# A minibinder against a Bacillales YopX family protein

The surface this binder covers on the YopX family protein is a patchwork of strands, loops and a short helix, with exposed hydrophobic side chains bordered by polar and charged ones. The binder, a helical protein of 89 residues, meets it mainly with its second and fourth helices. All structures and binding effects here come from computational prediction, not measurement.

Target sequence: MLTQYTGLKDKYGVEIYESDIALDPNKNIKGVICYDCHQARYKFVPLSLYHSNAGDGGWSGFELNVNRRLPEVIGNIYQNPDLLEEAR

Starting binder: SNEKIIDIFVNIFVPVFSILMALPPSEALLAQKLLVIADKIMKIAFKLLKSKKDRKKLIEKMIKKYKKESKDPEDIEMVEEFIRSYENQ

Predicted structure:
């Protein structure tokens, strides 16, 4: 299982990788770290958009490190699939 | 006309997104629902606005209106990048 390092660390010094599950503490929203092939950047993709997007390599979401706010890594989609569950 | 369509969607999208960005952490479920609604607004607008020129005009007007009306400048850059993510769809 090979995931790409984003080059960024969360506020606790945890390296952020593609396919990590992270928490935005300001909105208390979970999301997945995705690479957007159309814009060539890593994004925080809220779970509701992660589930609703049928990917062609593009993701609706928020570019990482915008306004110096980074989400907190809480797991990844391979080791923590239960974290992908959300209230509807 | 396409200009009227653009203005309608700008005036729907920006308030929805402004409410979304103002929600506290206790309203995480509502924030996620408003994100889906915002995504649908953009996708419906793109079905009606077929040229790249009209789509770019929609995006730039949305960003301009959000910047003008936002009470929290910390969110502007994040919102701008979210809206621009639709340019290549």
């Amino acid at each position: 299982m090979l995931t790409q390092y984003t080059g960024l660390k969360d506020k606790y010094g945890v390296e952020i990788y593609e396919s990590d599950i992270a928490l935005d503490p300001n909105k208390n929203i979970k999301g997945v770290i995705c690479y957007d092939c159309h814009q060539a950047r890593y994004k925080f993709v809220p779970l509701s958009l992660y589930h609703s997007n049928a990917g062609d390599g593009g993701w609706s979401g928020f570019e990482l490190n915008v306004n110096r706010r980074l989400p907190e890594v809480i797991g990844n989609i391979y080791q923590n699939p239960d974290l992908l569950e959300e209230a509807r | 006309s396409n200009e009227k369509i653009i203005d309608i969607f700008v005036n729907i999208f920006v308030p929805v997104f402004s409410i979304l960005m103002a929600l506290p952490p206790s309203e995480a479920l509502l924030a996620q629902k408003l994100l889906v609604i915002a995504d649908k607004i953009m996708k419906i607008a793109f079905k009606l606005l077929k040229s790249k020129k009209d789509r770019k005009k929609l995006i730039e007007k949305m960003i301009k209106k959000y910047k003008k009306e936002s009470k929290d400048p910390e969110d502007i850059e994040m919102v701008e990048e979210f809206i621009r993510s639709y340019e290549n769809q």

Mutations always refer to the binder. Each variant is built on and compared with the baseline, the best design up to that point.

## Helix 2 and the neighbouring loop

F17W+D39K comes out behind the starting design in the prediction. Binder residue 17 rests against target Phe62 with either ring. Lys39 keeps the aspartate's contact with target Leu49, but hydrogen bonds to target Ser52 instead of Ser60. Binder Phe82 also leaves target Leu49. The longer, positive side chain may fit poorly here, though the tryptophan could share the blame.

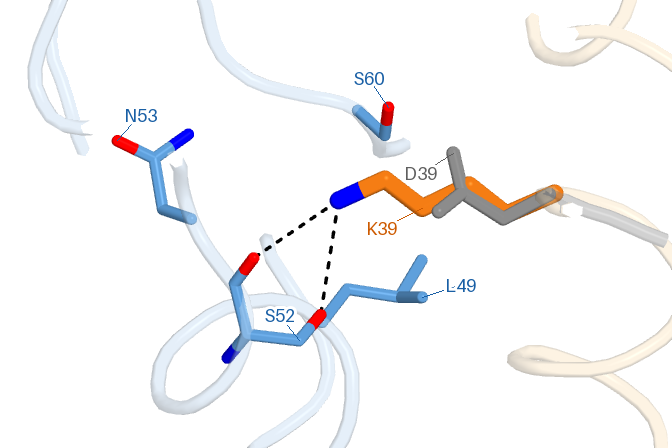
D39K near target Leu49, Ser52 and Ser60, with the old side chain gray, the new one orange and target residues blue. In every panel, a dashed line is a polar contact in that particular model; the text goes by what most predictions agree on, which may be fewer bonds.

Q32D+E77D leaves predicted binding about where it was, so the baseline stays. Binder Gln32 lies against target Ile29 and Ser48 and hydrogen bonds to Ser48 and Glu86, whereas the shorter aspartate retains only a bond to Ser48. Residue 77 merely grazes the target in either form. The contacts don't explain why the losses cost so little.

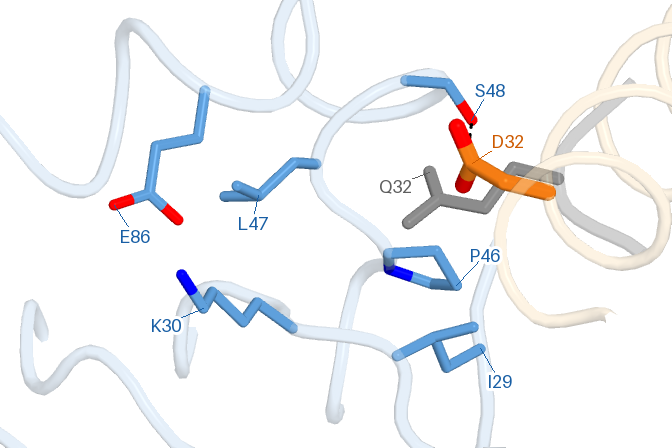
Q32D with target Ile29, Ser48 and Glu86.

L20M+P25V is predicted to destabilize the complex. Binder residue 20 loses a faint contact with target Lys27, while Val25 settles against target Asn28. Further along, binder Gln32 loses much of its hold on target Ser48. Proline restricts the backbone, so replacing it may disturb the loop leading into helix 2.

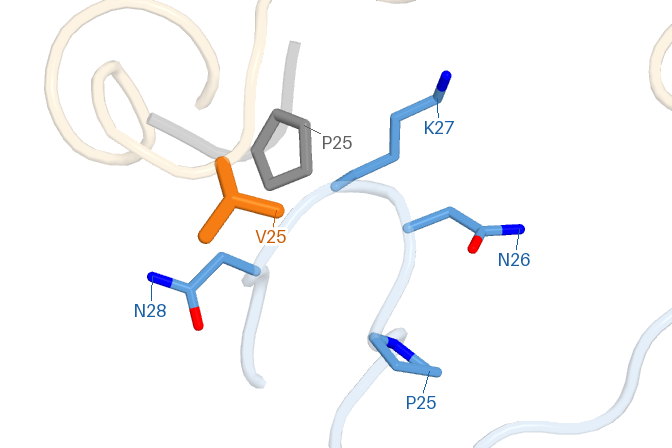
P25V beside target Asn26, Lys27 and Asn28.

## The margins of the interface

E3N+E27D comes out ahead in the prediction and becomes the baseline. Neither position makes lasting contact with the target before or after, so the interface offers no explanation. An indirect effect through charge or local conformation is possible.

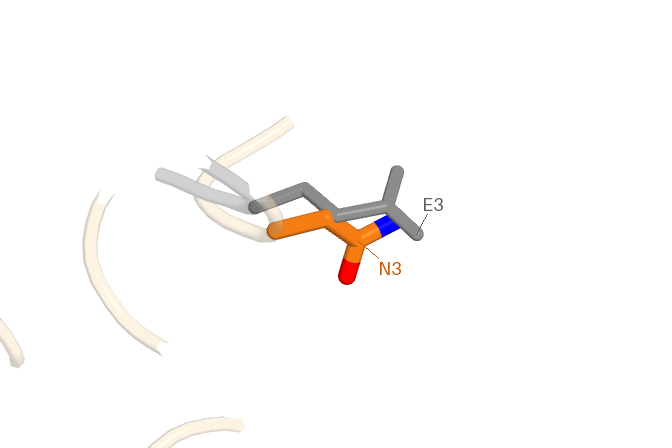
E3N, with no target residue near enough to draw.

A28S+L29E makes no real difference to predicted binding and is set aside. Binder Ser28 adds a hydrogen bond to the backbone of target Asn28, while Glu29 gives up the leucine's light touch on target Ala87 and Arg88. Binder Glu77 gains a salt bridge to target Arg68, but binder Leu23 loses its backbone bond to target Lys27. These changes may cancel.

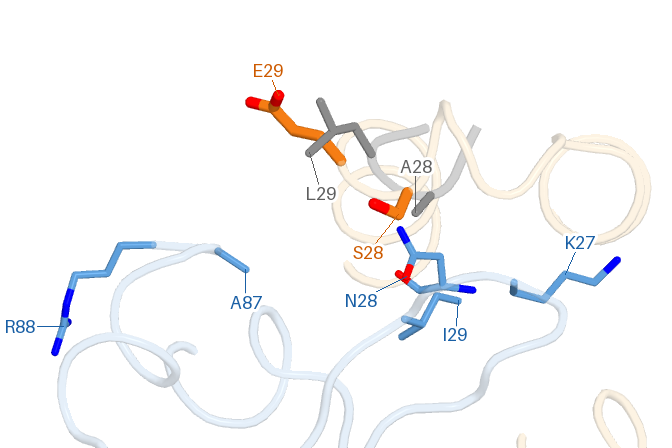
A28S+L29E near target Asn28, Ala87 and Arg88.

D7N+L29E is predicted to boost binding, and both mutations are kept. Binder residue 7 stays clear of the target, and Glu29 again drops the marginal leucine contacts. Glutamate suits a solvent-facing position, but neither mutation is isolated and no new contact accounts for the gain.

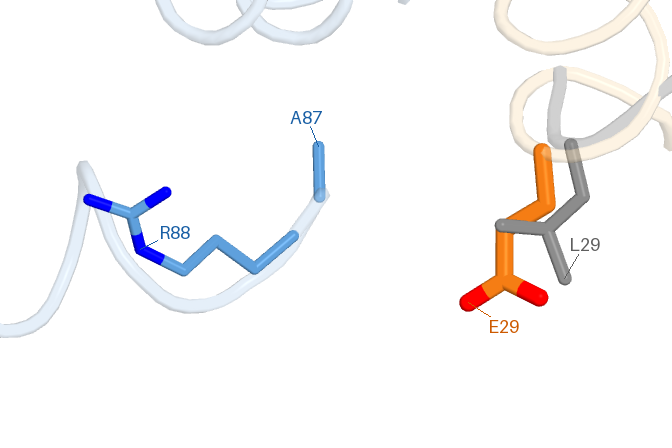
L29E with target Ala87 and Arg88.

## Around target Leu49 and Phe62

L35K+M78S falls far behind in the prediction, with no reliable bound arrangement. In the baseline, binder Leu35 nestles against target Pro46, Leu49 and Phe62, and binder Met78 covers target Phe62 and Arg68. A charge at one position and a small hydroxyl at the other probably strip this hydrophobic patch of its partners.

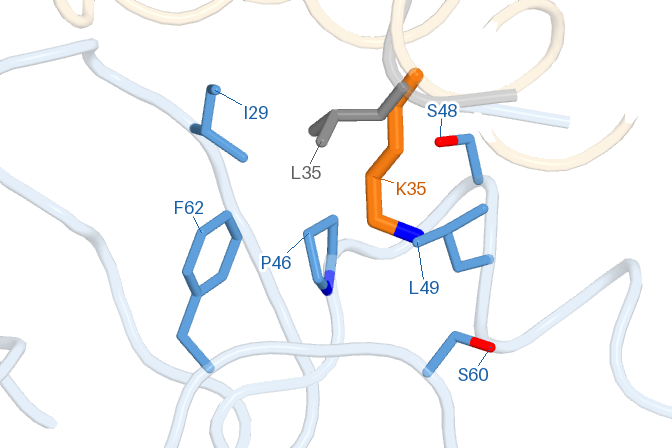
L35K laid onto the baseline pose, among target Pro46, Leu49 and Phe62.

P25L+F82I is predicted to diminish binding. Binder Leu25 adds contacts with target Lys27 and Asn28, but Ile82 keeps only target Gly61 and Phe62, missing the Leu49 that phenylalanine reaches. Binder Phe17 and Leu35 also leave target Phe62, and binder Asp39 loses target Ser60. Looser central packing seems to outweigh the additions at the edge.

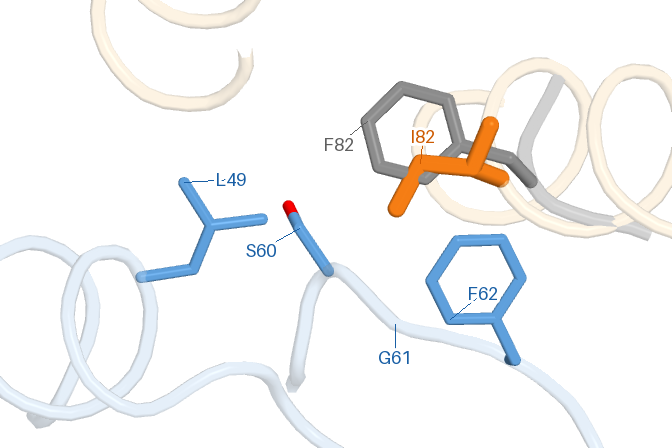
F82I facing target Leu49, Gly61 and Phe62.

Q32Y+M78F is roughly neutral in the prediction and is not adopted. Binder Tyr32 spreads onto target Leu47, Glu86 and Ala87 while keeping its backbone bond to target Ser48. Binder Phe78 holds target Phe62 but not Arg68, and binder Phe17 and Leu35 slip off that ring. Both sites appear to have room for an aromatic group, with no net benefit together.

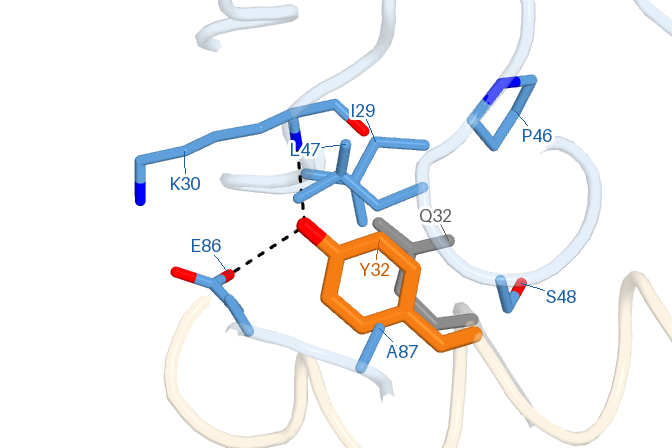
Q32Y among target Ile29, Leu47, Ser48, Glu86 and Ala87.

With P25Y+F82H, the complex is predicted to be greatly destabilized, and the binder has no dependable placement. Tyrosine puts bulk where binder Pro25 only skims target Asn26 to Asn28. Histidine puts a polar ring where binder Phe82 meets target Leu49, Gly61 and Phe62. Either could be responsible.

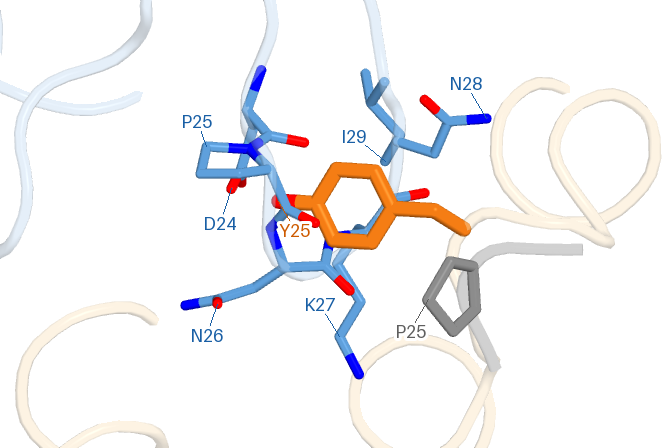
P25Y superposed on the baseline pose, beside target Asn26, Lys27 and Asn28.

## Along helix 2 and its neighbours

A28S+A38L is predicted to stabilize the complex and takes over as the baseline. Binder Ser28 sits against target Asn28 as alanine did, and residue 38 remains out of contact. Elsewhere, binder Pro25 gains a backbone hydrogen bond to target Asn28, binder Gln32 bonds to the backbone of target Leu47, and binder Leu35 trades target Leu49 for Ile29. Since A28S was part of a neutral pair earlier, Leu38 may be reseating the helix from within, but it is never tried alone.

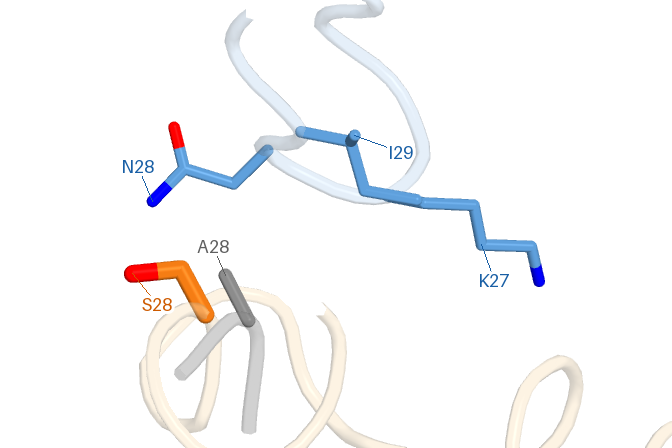
A28S next to target Lys27, Asn28 and Ile29.

A31N+E74D is predicted to diminish binding sharply. Binder Asn31 gains a hydrogen bond to the backbone of target Lys27. However, binder Glu74 forms a salt bridge with target Arg68 and leans on Arg69, and aspartate, one carbon shorter, does neither. Binder Leu35 also loses target Phe62. Lost reach is a plausible cause, as is crowding by the asparagine.

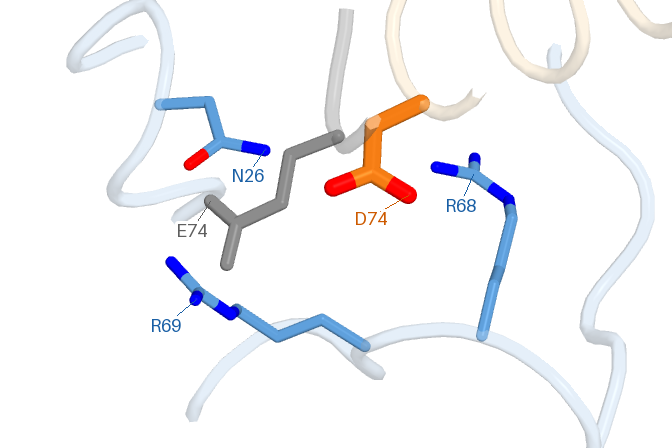
E74D with target Arg68 and Arg69.

For S28V+E87Q the prediction is essentially unchanged, and so is the baseline. Binder Val28 still touches target Asn28. Binder residue 87 bonds to target Gln39 through its backbone, which likely makes its charge dispensable.

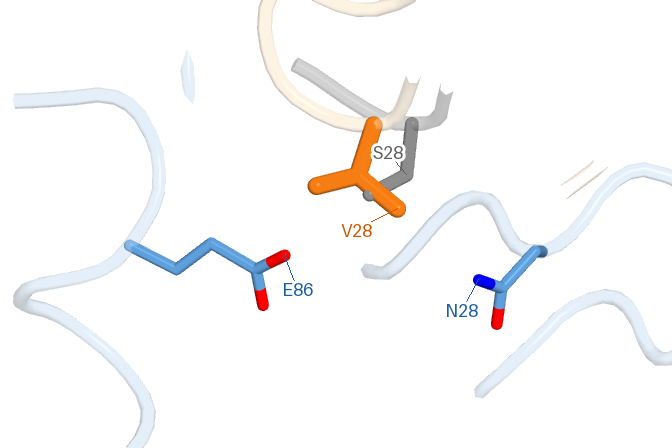
S28V near target Asn28 and Glu86.

D39R+R84P is predicted to destabilize the complex severely. Binder Arg39 stays beside target Leu49 but, like lysine earlier, loses the hydrogen bond to target Ser60. Binder residue 84 has little target contact either way, yet proline lacks the amide hydrogen a helix needs and may distort helix 4. The whole binder shifts, losing its bonds from Pro25 to target Asn28 and from Gln32 to target Leu47.

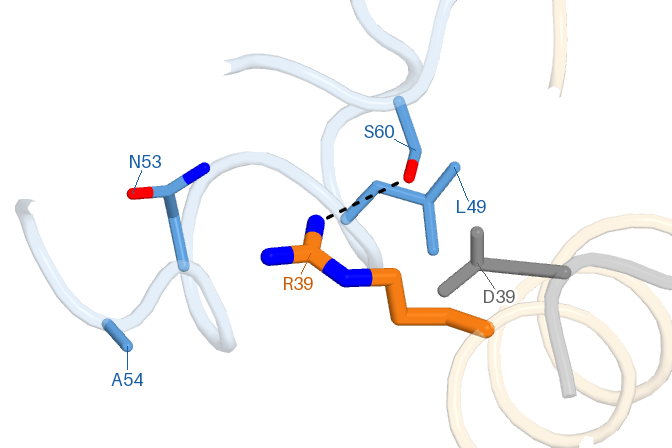
D39R with target Leu49, Asn53 and Ser60.

## Helix 4 and the adjoining contacts

M21L+E77R comes out behind in the prediction. Binder Leu21 preserves the backbone bond to target Lys27 but loses methionine's packing there. Binder Arg77 touches target Asn67 and Arg68, bringing a positive charge beside another, which may be unfavorable. The bonds from binder Pro25 to target Asn28 and binder Gln32 to target Leu47 disappear again.

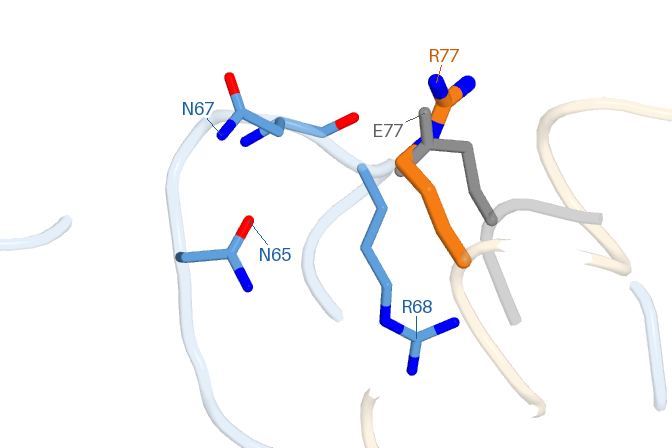
E77R near target Asn65, Asn67 and Arg68.

Binding is also predicted to diminish with E77D+F82Y. Binder Asp77 no longer reaches target Arg68, while Tyr82 retains target Phe62 and adds Gly61. E77D belonged to a neutral pair earlier, when that position had little contact to lose. Here the shortening could matter, as could a hydroxyl beside the hydrophobic patch.

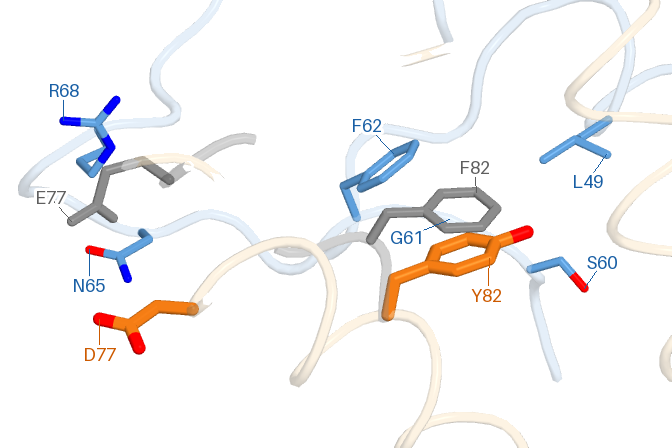
F82Y+E77D with target Gly61, Phe62 and Arg68.

E81Q+F82W trails the baseline in the prediction. Binder Glu81 lies against target Phe62, hydrogen bonds to target Asn65 and pairs backbone to backbone with target Glu63. Glutamine exchanges all this for contact with target Val66. Binder Trp82 reaches target Leu49 and Gly61 as well as Phe62, but its bulk may displace its neighbour.

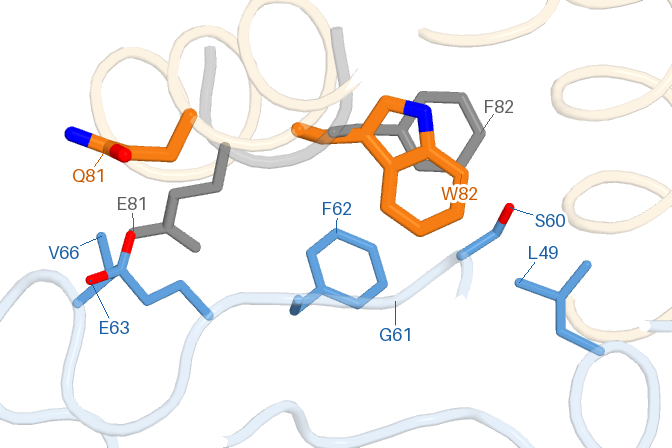
E81Q+F82W near target Phe62, Glu63 and Val66, with the old binder laid onto the new pose.

## What this surface asks of a binder

The best design carries E3N+D7N+E27D+A28S+L29E+A38L and comes out far ahead of the start, with a confidently predicted interface.

Final binder: SNNKIINIFVNIFVPVFSILMALPPSDSELAQKLLVILDKIMKIAFKLLKSKKDRKKLIEKMIKKYKKESKDPEDIEMVEEFIRSYENQ

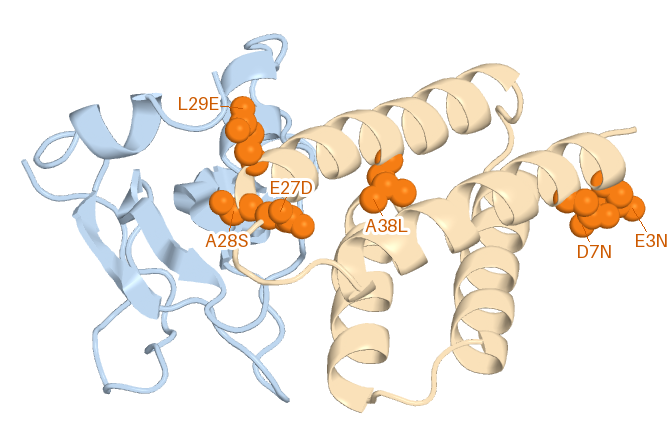
The final complex, target pale blue and binder pale orange, with side chains that differ from the start as orange spheres.

Of the retained mutations, only Ser28 steadily touches the target, so the predicted gains seem largely indirect. Because mutations come in pairs, preferences at single positions remain inferences.

The predictions favor a hydrophobic centre, with binder Leu35, Met78 and Phe82 around target Phe62. Phenylalanine appears tolerated at 78, while every variant replacing Phe82 falls behind.

Around that centre, they favor binder Asp39 hydrogen bonding to target Ser60, a full-length Glu74 reaching target Arg68, and Glu81 engaging target Glu63 and Asn65. Binder Met21 and Pro25 are best kept against target Lys27 and Asn28. Binder Gln32 bonds extensively around target Ser48, yet that position appears accommodating, as do 28 and 87.

The changes to avoid, on these predictions, are polar or charged groups in the hydrophobic centre, long positive side chains at binder positions 39 and 77, shortened acids that lose target Arg68, and proline within helix 4.